# Antibody variants against a Streptomyces Tat pathway signal sequence domain protein

The target was a Tat pathway signal sequence domain protein from Streptomyces.

Target sequence, possibly a single domain: MRKFTRRAAVAAVAATAALGFSAASASATSAVTWTVTPGGAFSADAANPTLSVPNADLFCDSSSAAGTLKTGSGNAGAGLGSINNLTFSGCSLAGISFSVDVSSPLSINAESVDPNNPNRVIGTISGITASISDADGLCTASFAGPGGGNATVTGYFDNSTHQLVVNGGNLQATEADCLGLINAGDSATFNAAYDTDPAQTITAD

Starting Fv, with VH and VL each numbered sequentially: VH: EVQLVESGGGLVQPGGSLRLSCATSGYTSRDYIIHWVRQAPGKGLEWVASIQFGKGITNYNQRFKGRFTISLDKSKRTAYLQMNSLRAEDTAVYYCASDKSLTLDYWGQGTLVTVSS VL: DIQMTQSPSSLSASVGDRVTITCRASQSLLYKGKNLLHWYQQKPGKAPKVLISYANKLQSGVPSRFSGSGSGTDFTLTISSLQPEDFATYYCQHRNILEFTFGQGTKVEIK

The predicted pose of the binder on its target:
Amino acid sequence: MRKFTRRAAVAAVAATAALGFSAASASATSAVTWTVTPGGAFSADAANPTLSVPNADLFCDSSSAAGTLKTGSGNAGAGLGSINNLTFSGCSLAGISFSVDVSSPLSINAESVDPNNPNRVIGTISGITASISDADGLCTASFAGPGGGNATVTGYFDNSTHQLVVNGGNLQATEADCLGLINAGDSATFNAAYDTDPAQTITAD
Amino acid sequence: EVQLVESGGGLVQPGGSLRLSCATSGYTSRDYIIHWVRQAPGKGLEWVASIQFGKGITNYNQRFKGRFTISLDKSKRTAYLQMNSLRAEDTAVYYCASDKSLTLDYWGQGTLVTVSS
Amino acid sequence: DIQMTQSPSSLSASVGDRVTITCRASQSLLYKGKNLLHWYQQKPGKAPKVLISYANKLQSGVPSRFSGSGSGTDFTLTISSLQPEDFATYYCQHRNILEFTFGQGTKVEIK
Repeated sequence: MRKFTRRAAVAAVAATAALGFSAASASATSAVTWTVTPGGAFSADAANPTLSVPNADLFCDSSSAAGTLKTGSGNAGAGLGSINNLTFSGCSLAGISFSVDVSSPLSINAESVDPNNPNRVIGTISGITASISDADGLCTASFAGPGGGNATVTGYFDNSTHQLVVNGGNLQATEADCLGLINAGDSATFNAAYDTDPAQTITAD
Repeated sequence: EVQLVESGGGLVQPGGSLRLSCATSGYTSRDYIIHWVRQAPGKGLEWVASIQFGKGITNYNQRFKGRFTISLDKSKRTAYLQMNSLRAEDTAVYYCASDKSLTLDYWGQGTLVTVSS
Repeated sequence: DIQMTQSPSSLSASVGDRVTITCRASQSLLYKGKNLLHWYQQKPGKAPKVLISYANKLQSGVPSRFSGSGSGTDFTLTISSLQPEDFATYYCQHRNILEFTFGQGTKVEIK
């Protein structure tokens, strides 16, 4: 568990305190902690989430997440929240209806404030494995991280829209039997924007 | 309800070109496939090409590759079949069709293409 | 490429007759325990309509006198007691996600 709030403060302390370096303070004594308002139980919905592989897109009408976020100040970024239920509705690939099954629980992790947009908190969702299948089992695929471990998706929380946005990560197809549309080893990119309810804000302490 | 409407058929001379349109409506999903299927007079059905609405992936019956090109205007929800170097044997009713669970359940009314001097 | 051959090309039959149409594929259509073969009916001047999917699954609204059988390379459409509205052309089709092949059709005419 690491807290980083003081890069400039460590540098600023080092600039004025360069006159008084202390061997006992060689490392930063504080790491970034996070304030979540309101925190607690939340739901989140995304319209039109998409999973993309080189030769196909899986389009869904919607996705619903339910989980918890830590509340108040002083929270570590790692495990700042969890998603305990994640469902997808109205999914199709190549015009064929698909079901999607995703592991739970998933961890929500905050890492840093986006230096190019202070309304955004860069972070990840970790613990991901997933599988997809059409109703007749003609196209099936499994997704995980490199080496078959749990995957991590990347993105940001946007305080101006109160959305959890996912647009990157290390997801890849680990098994696939899908008539060549999805192949084992294919990189997969998940894109979604989840509207939090109640609306959440996540700020660095 | 899903609807497909073909247009652009007509009389064309051998060696000429023609572009057919398939206007689609009534889909609730962003992911569907539009197909062209033709039927020469007194003959059977022949699949020509398909295009995936989302990613725009095309697939062709090898017999027509190089002469026919399928394309899509997403904003108009309309697929096109560009037919070049037309021959008399290309005379047919051209249907557009779309899938429901690996069968072609949705069909348009067809548009007639006649290739004749 | 998979080729589909129907037999016969045409037949004449009377109302009440049992009609059998065959479809032969150049290679097996069995994939993950499913036969990727479908049957269509086309009446004159109309677009085709699906009768049977996956060799033997009757589509909603299709009369029970229609049935499909077979596996692998050899498939059969049967009409147990031909009705006046069944005089049409019937097509088998191999379909996967990326490929489509119709048989040449079988025309069923009134005797």

All structures and outcomes here were computed predictions, not laboratory measurements.

## VH G54→S / VL K32→R

This variant was a better predicted binder than the starting design and became the reference. In CDR-H2, VH S54 added a hydrogen bond to target D57 and rested against F59, which glycine had only grazed. In CDR-L1, VL R32 kept lysine's hydrogen bond to target T140 and gained a salt bridge with D177. Either new link to an aspartate may have helped.

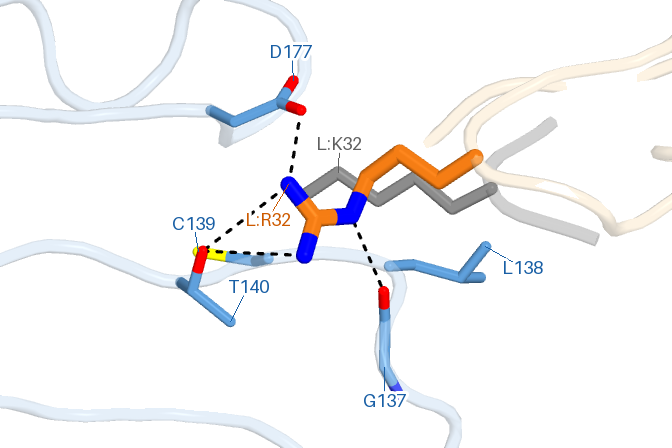
VL K32→R, with the old side chain gray, the new one orange, and target G137, L138, T140 and D177 blue. Only one of the repeated predictions is pictured each time, with dashes for its possible hydrogen bonds; the text follows the consensus of the predictions, so the two can differ.

## VH Y32→M/Q52→W/K100→T / VL Y31→Q

Together these swaps were expected to hurt. VL Y31 in CDR-L1 had lain against target L138 and L179 and hydrogen-bonded to D177; glutamine only brushed L138. VH W52 in CDR-H2 gained contact with target A56, A94 and L181, while VH positions 32 and 100 stayed peripheral. The pose shifted, perhaps from losing the tyrosine or accommodating the bulky tryptophan.

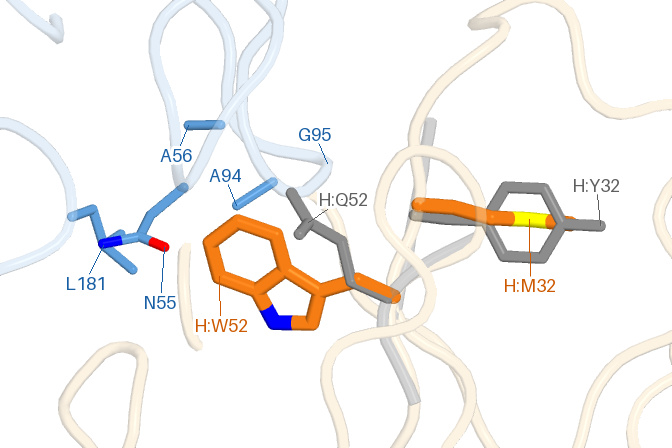
VH Q52→W/Y32→M with target N55, A56, A94, G95 and L181.

## VH S101→T / VL Y31→R

Predicted binding was essentially unchanged, and the reference stood. VH T101 in CDR-H3 lost serine's hydrogen bond to target D136. VL R31 preserved tyrosine's contact with target L138 and L179 and formed a salt bridge with D177, so gains and losses may have cancelled.

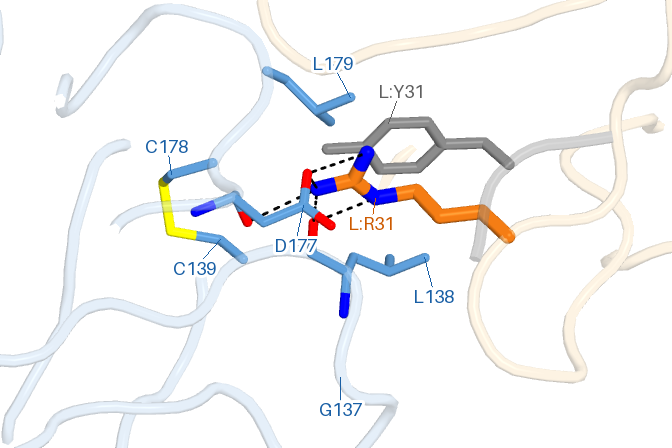
VL Y31→R with target L138, D177 and L179.

## VL G33→D/I97→V

The pair was predicted to improve binding and was carried forward. VL D33 in CDR-L1 only skimmed target G137, where glycine had made no stable contact. The smaller VL V97 in CDR-L3 kept target L179 and L181 but lost I96. VL R32 gained a hydrogen bond to the target D177 backbone, but otherwise the contacts offered little explanation.

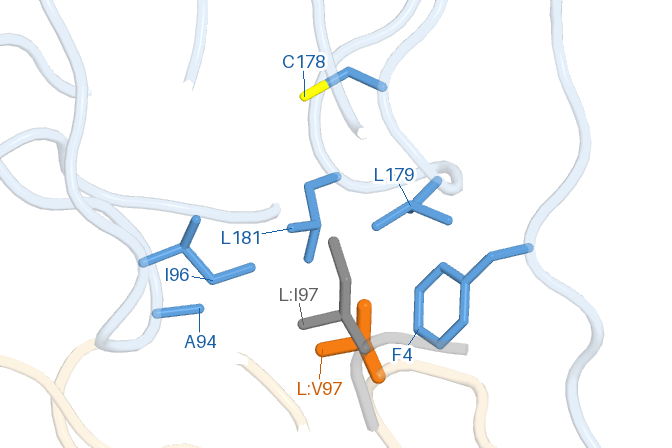
VL I97→V with target I96, L179 and L181.

## VH R30→H/L102→S

This variant was a far poorer predicted binder than the reference. VH R30 in CDR-H1 had hydrogen-bonded to target T50 and the backbone of N48, P49 and C60; the shorter histidine bonded only to N48. In CDR-H3, serine gave up VH L102's nonpolar contact with target I96 and L138. Either loss could have been costly.

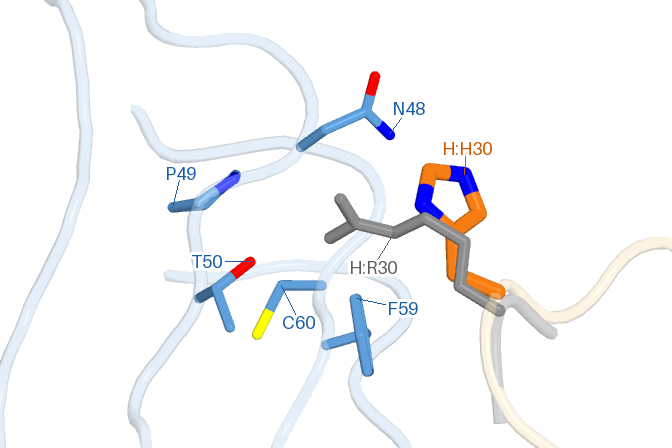
VH R30→H with target N48, P49, T50, F59 and C60.

## VH R30→K/K55→T/T58→S / VL R32→Q

These swaps were expected to reduce affinity sharply. VH K30 kept the positive charge but none of arginine's hydrogen bonds. VH T55 in CDR-H2 lost the salt bridge to target D57, and VL Q32 lost the one to target D177. VH S58 hardly engaged, and the pose moved. Removing charge pairs from both chains probably contributed.

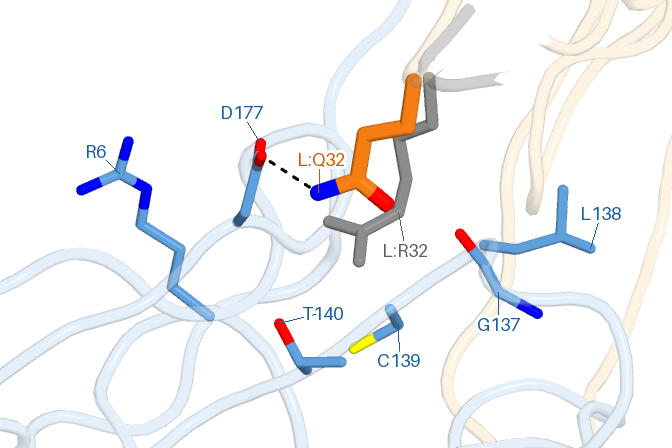
VL R32→Q with target G137, L138, T140 and D177.

## VH S29→I/F53→Y / VL Y31→R/N96→D

The combination was predicted to impair binding. VH I29 in CDR-H1 traded a hydrogen bond to target S92 for packing against S92 and G95. VL R31 again paired with target D177, but this time lost L138, as did VL R32. Neither VH Y53 nor VL D96 made stable contact, and the responsible swap remained unclear.

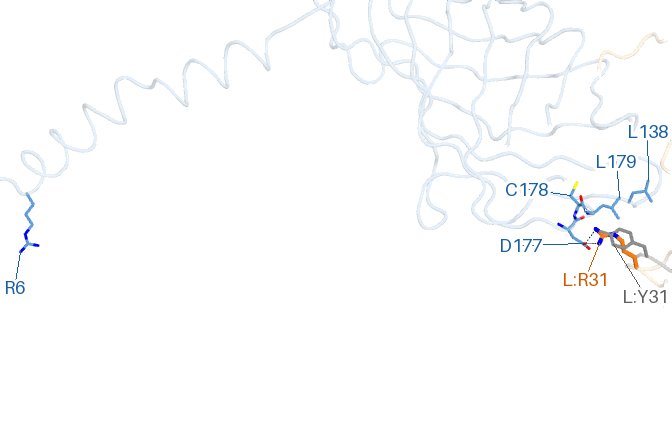
VL Y31→R with target L138, D177, C178 and L179.

## VH N59→R / VL N96→S

This pair was expected to hurt. VH position 59 in CDR-H2 had no lasting target contact before or after, and VL position 96 in CDR-L3 lost only a glancing one with target L179. Elsewhere, VH L102 slipped off target I96. The effect may have been indirect, since the swapped residues' contacts explained little.

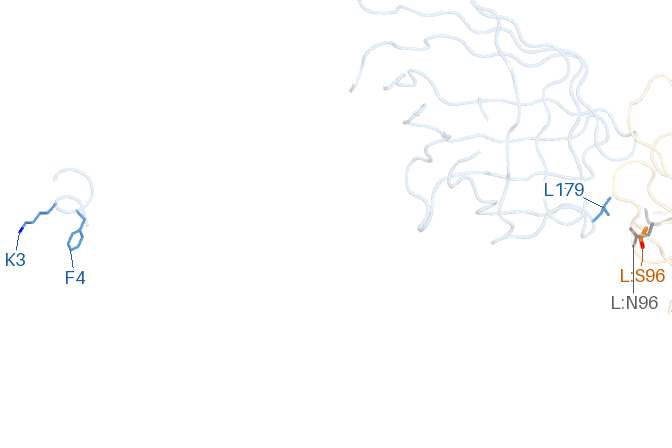
VL N96→S with target K3, F4 and L179.

## VH R30→S/S101→Y

The two swaps were predicted to diminish binding. VH S30 still touched target F59 but lost all of arginine's hydrogen bonds. VH Y101 kept a hydrogen bond to target D136 and reached I96, although VH L102 lost target L138. The added aromatic contact apparently could not offset these losses.

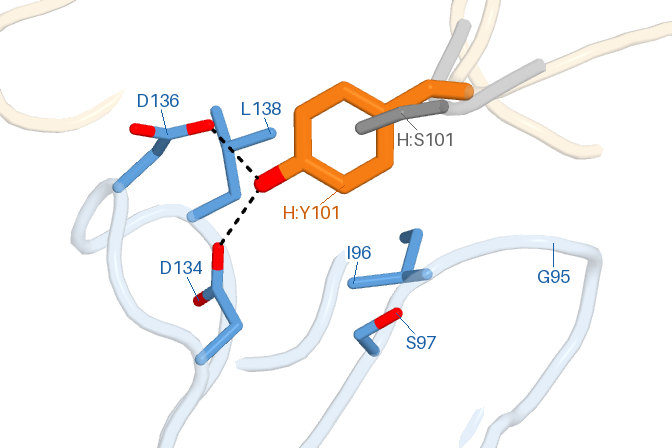
VH S101→Y with target I96, D136 and L138.

## VH D31→E/I57→T

The result was a poorer predicted binder. In CDR-H1, the longer VH E31 left target F59 for S92, L93 and A94. In CDR-H2, VH T57 lost isoleucine's contact with target N55. VH R30 and S54 also let go of target N48 and F59, respectively, suggesting a looser fit across this patch.

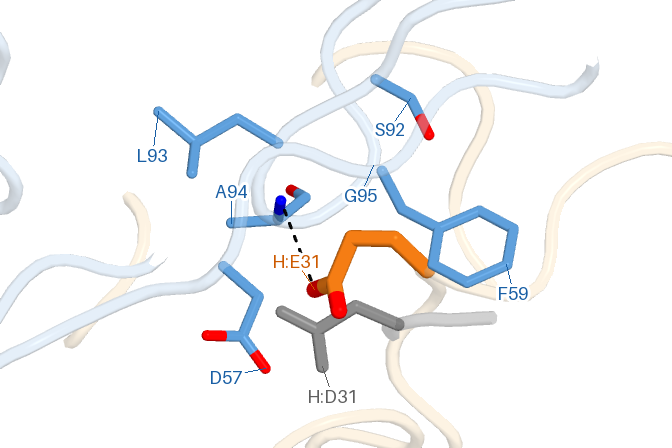
VH D31→E with target F59, S92, L93 and A94.

## VL R32→W/L98→I

This pair was predicted to impair binding severely. The complex could not be modelled reliably, leaving the new contacts unknown. VL L98 in CDR-L3 had made no stable contact, so the likelier cause was losing VL R32, whose salt bridge to target D177 tryptophan could not replace.

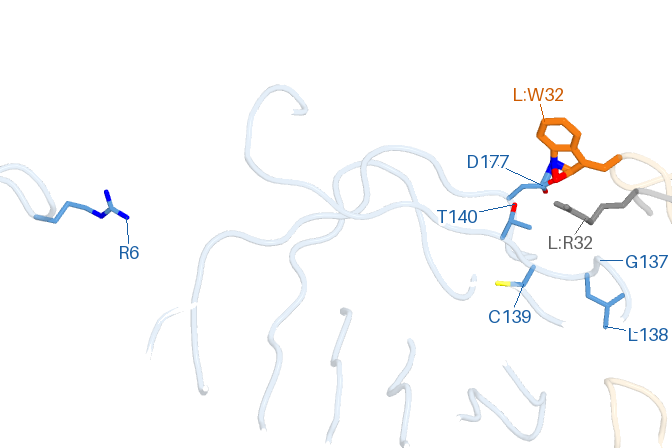
VL R32→W with target G137, L138, T140 and D177.

## VH Q52→L/S101→H/T103→V / VL L98→Y

These swaps were expected to enhance affinity, and the variant became the reference. VH L52 settled against target A94, which glutamine had only brushed. VH H101 exchanged serine's hydrogen bond to target D136 for one to S97 and leaned on I96. VH position 103 in CDR-H3 stayed off the interface, and VL Y98 grazed target N55 and L181. Better coverage of nonpolar target A94 and I96 was a plausible cause, though no swap was isolated.

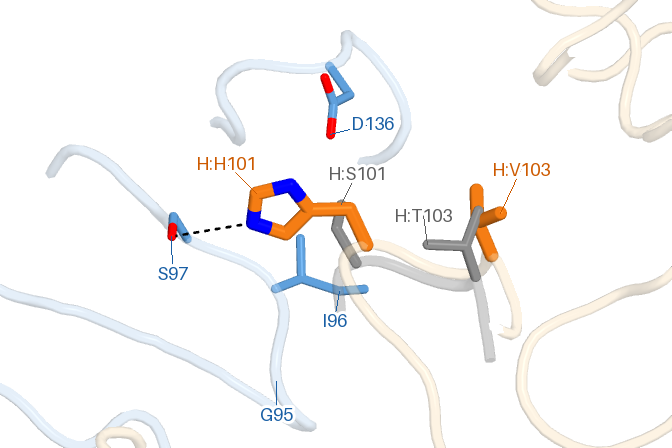
VH S101→H/T103→V with target G95, I96, S97 and D136.

## VL Y54→M/Y98→H

Against the new reference, this was a much poorer predicted binder. VL M54 in CDR-L2 retained tyrosine's contact with target L138, and VL position 98 remained marginal. The damage may have arisen elsewhere: VH H101 lost target I96 and S97, and VL R32 lost target L138.

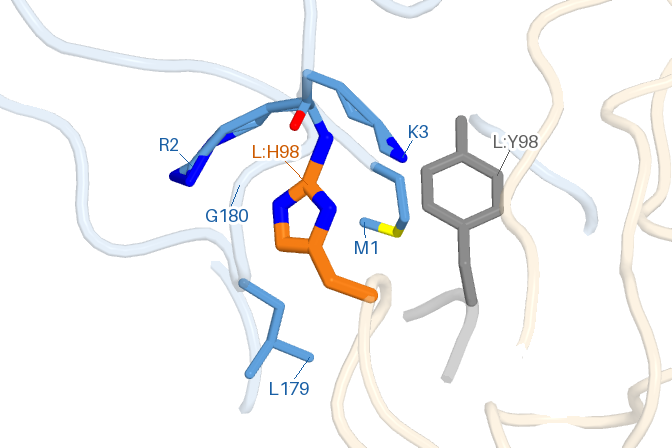
VL Y98→H, with the old binder overlaid on the new pose, beside target M1, R2, K3, L179 and G180.

## VH R30→L/D31→Y / VL D33→H/L36→D

This set was expected to reduce affinity greatly, and no dependable pose emerged. VH R30 and D31 had both touched target F59, and leucine could not reproduce arginine's hydrogen bond to the target C60 backbone. The two CDR-L1 positions had been peripheral, though VL D36 may have put a charge unfavorably near target L138 and L179.

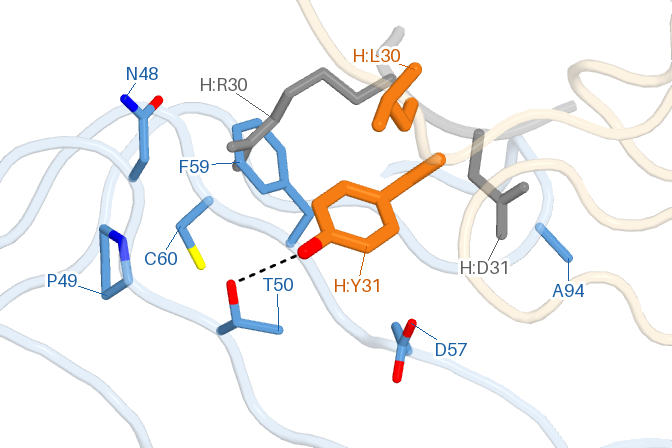
VH D31→Y/R30→L with target N48, F59 and C60.

## VH S29→I / VL F100→L

These swaps left predicted binding about level and were not kept. VH I29 replaced the hydrogen bond to target S92 with simple packing, while VH D31 gained a backbone hydrogen bond to target G95. VL position 100 in CDR-L3 made no stable contact either way. The serine's bond therefore seemed dispensable.

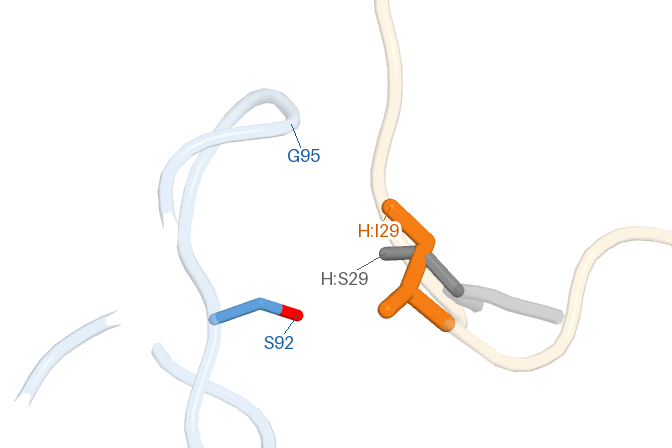
VH S29→I with target S92 and G95.

## VH L52→I/S54→I/L102→H / VL L36→F

The combination was predicted to diminish binding drastically and gave no trustworthy pose. In the reference, VH L52 had met target A94, VH S54 target F59, and VH L102 target I96 and L138. A polar histidine may have suited that last patch poorly, or the reshaped side chains at VH 52, VH 54 and VL 36 may have crowded the interface.

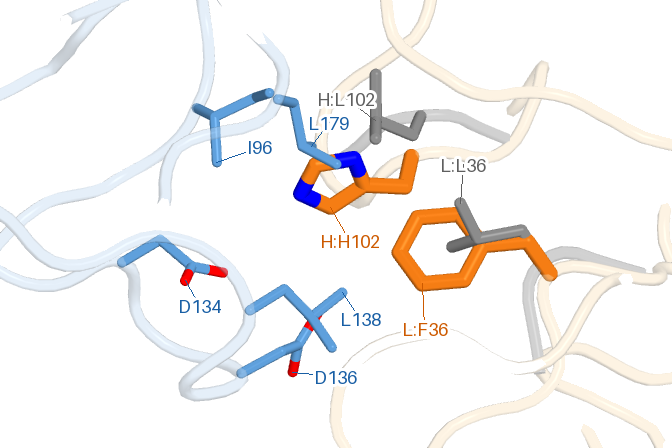
VH L102→H / VL L36→F with target I96, D136, L138 and L179.

## VH Q52→L/G54→S/S101→H/T103→V / VL K32→R/G33→D/I97→V/L98→Y

The best design overall carried these swaps and was a far better predicted binder than the start, with a confidently modelled interface.

Final sequence: VH: EVQLVESGGGLVQPGGSLRLSCATSGYTSRDYIIHWVRQAPGKGLEWVASILFSKGITNYNQRFKGRFTISLDKSKRTAYLQMNSLRAEDTAVYYCASDKHLVLDYWGQGTLVTVSS VL: DIQMTQSPSSLSASVGDRVTITCRASQSLLYRDKNLLHWYQQKPGKAPKVLISYANKLQSGVPSRFSGSGSGTDFTLTISSLQPEDFATYYCQHRNVYEFTFGQGTKVEIK

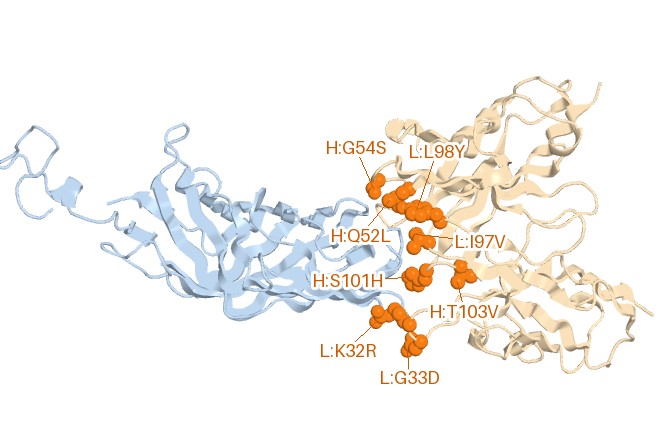
The whole final complex, with the target pale blue, the binder pale orange, and side chains changed from the start as orange spheres.

## What the predictions favored

The predictions favored long, positively charged side chains at three sites: VH R30 against the target backbone around C60, VH K55 beside target D57, and VL R32 beside target D177. Every variant that replaced one fared worse, although other swaps always came along.

They also favored nonpolar contacts: VH L52 on target A94, VH L102 on target I96 and L138, and VL V97 on target L179 and L181. Small VH S54 fitted against target F59. VH H101 and VL Y31 each combined ring packing with a hydrogen bond, to target S97 and D177 respectively.

VH position 29 tolerated isoleucine and VL position 31 arginine, each in one combination but not in the variant containing both. The predictions argued against shortening or neutralizing the basic residues, making VH 102 polar, or enlarging VH 31. Even peripheral positions called for care, since swaps there sometimes coincided with lost CDR-H3 contacts and poorer predicted binding.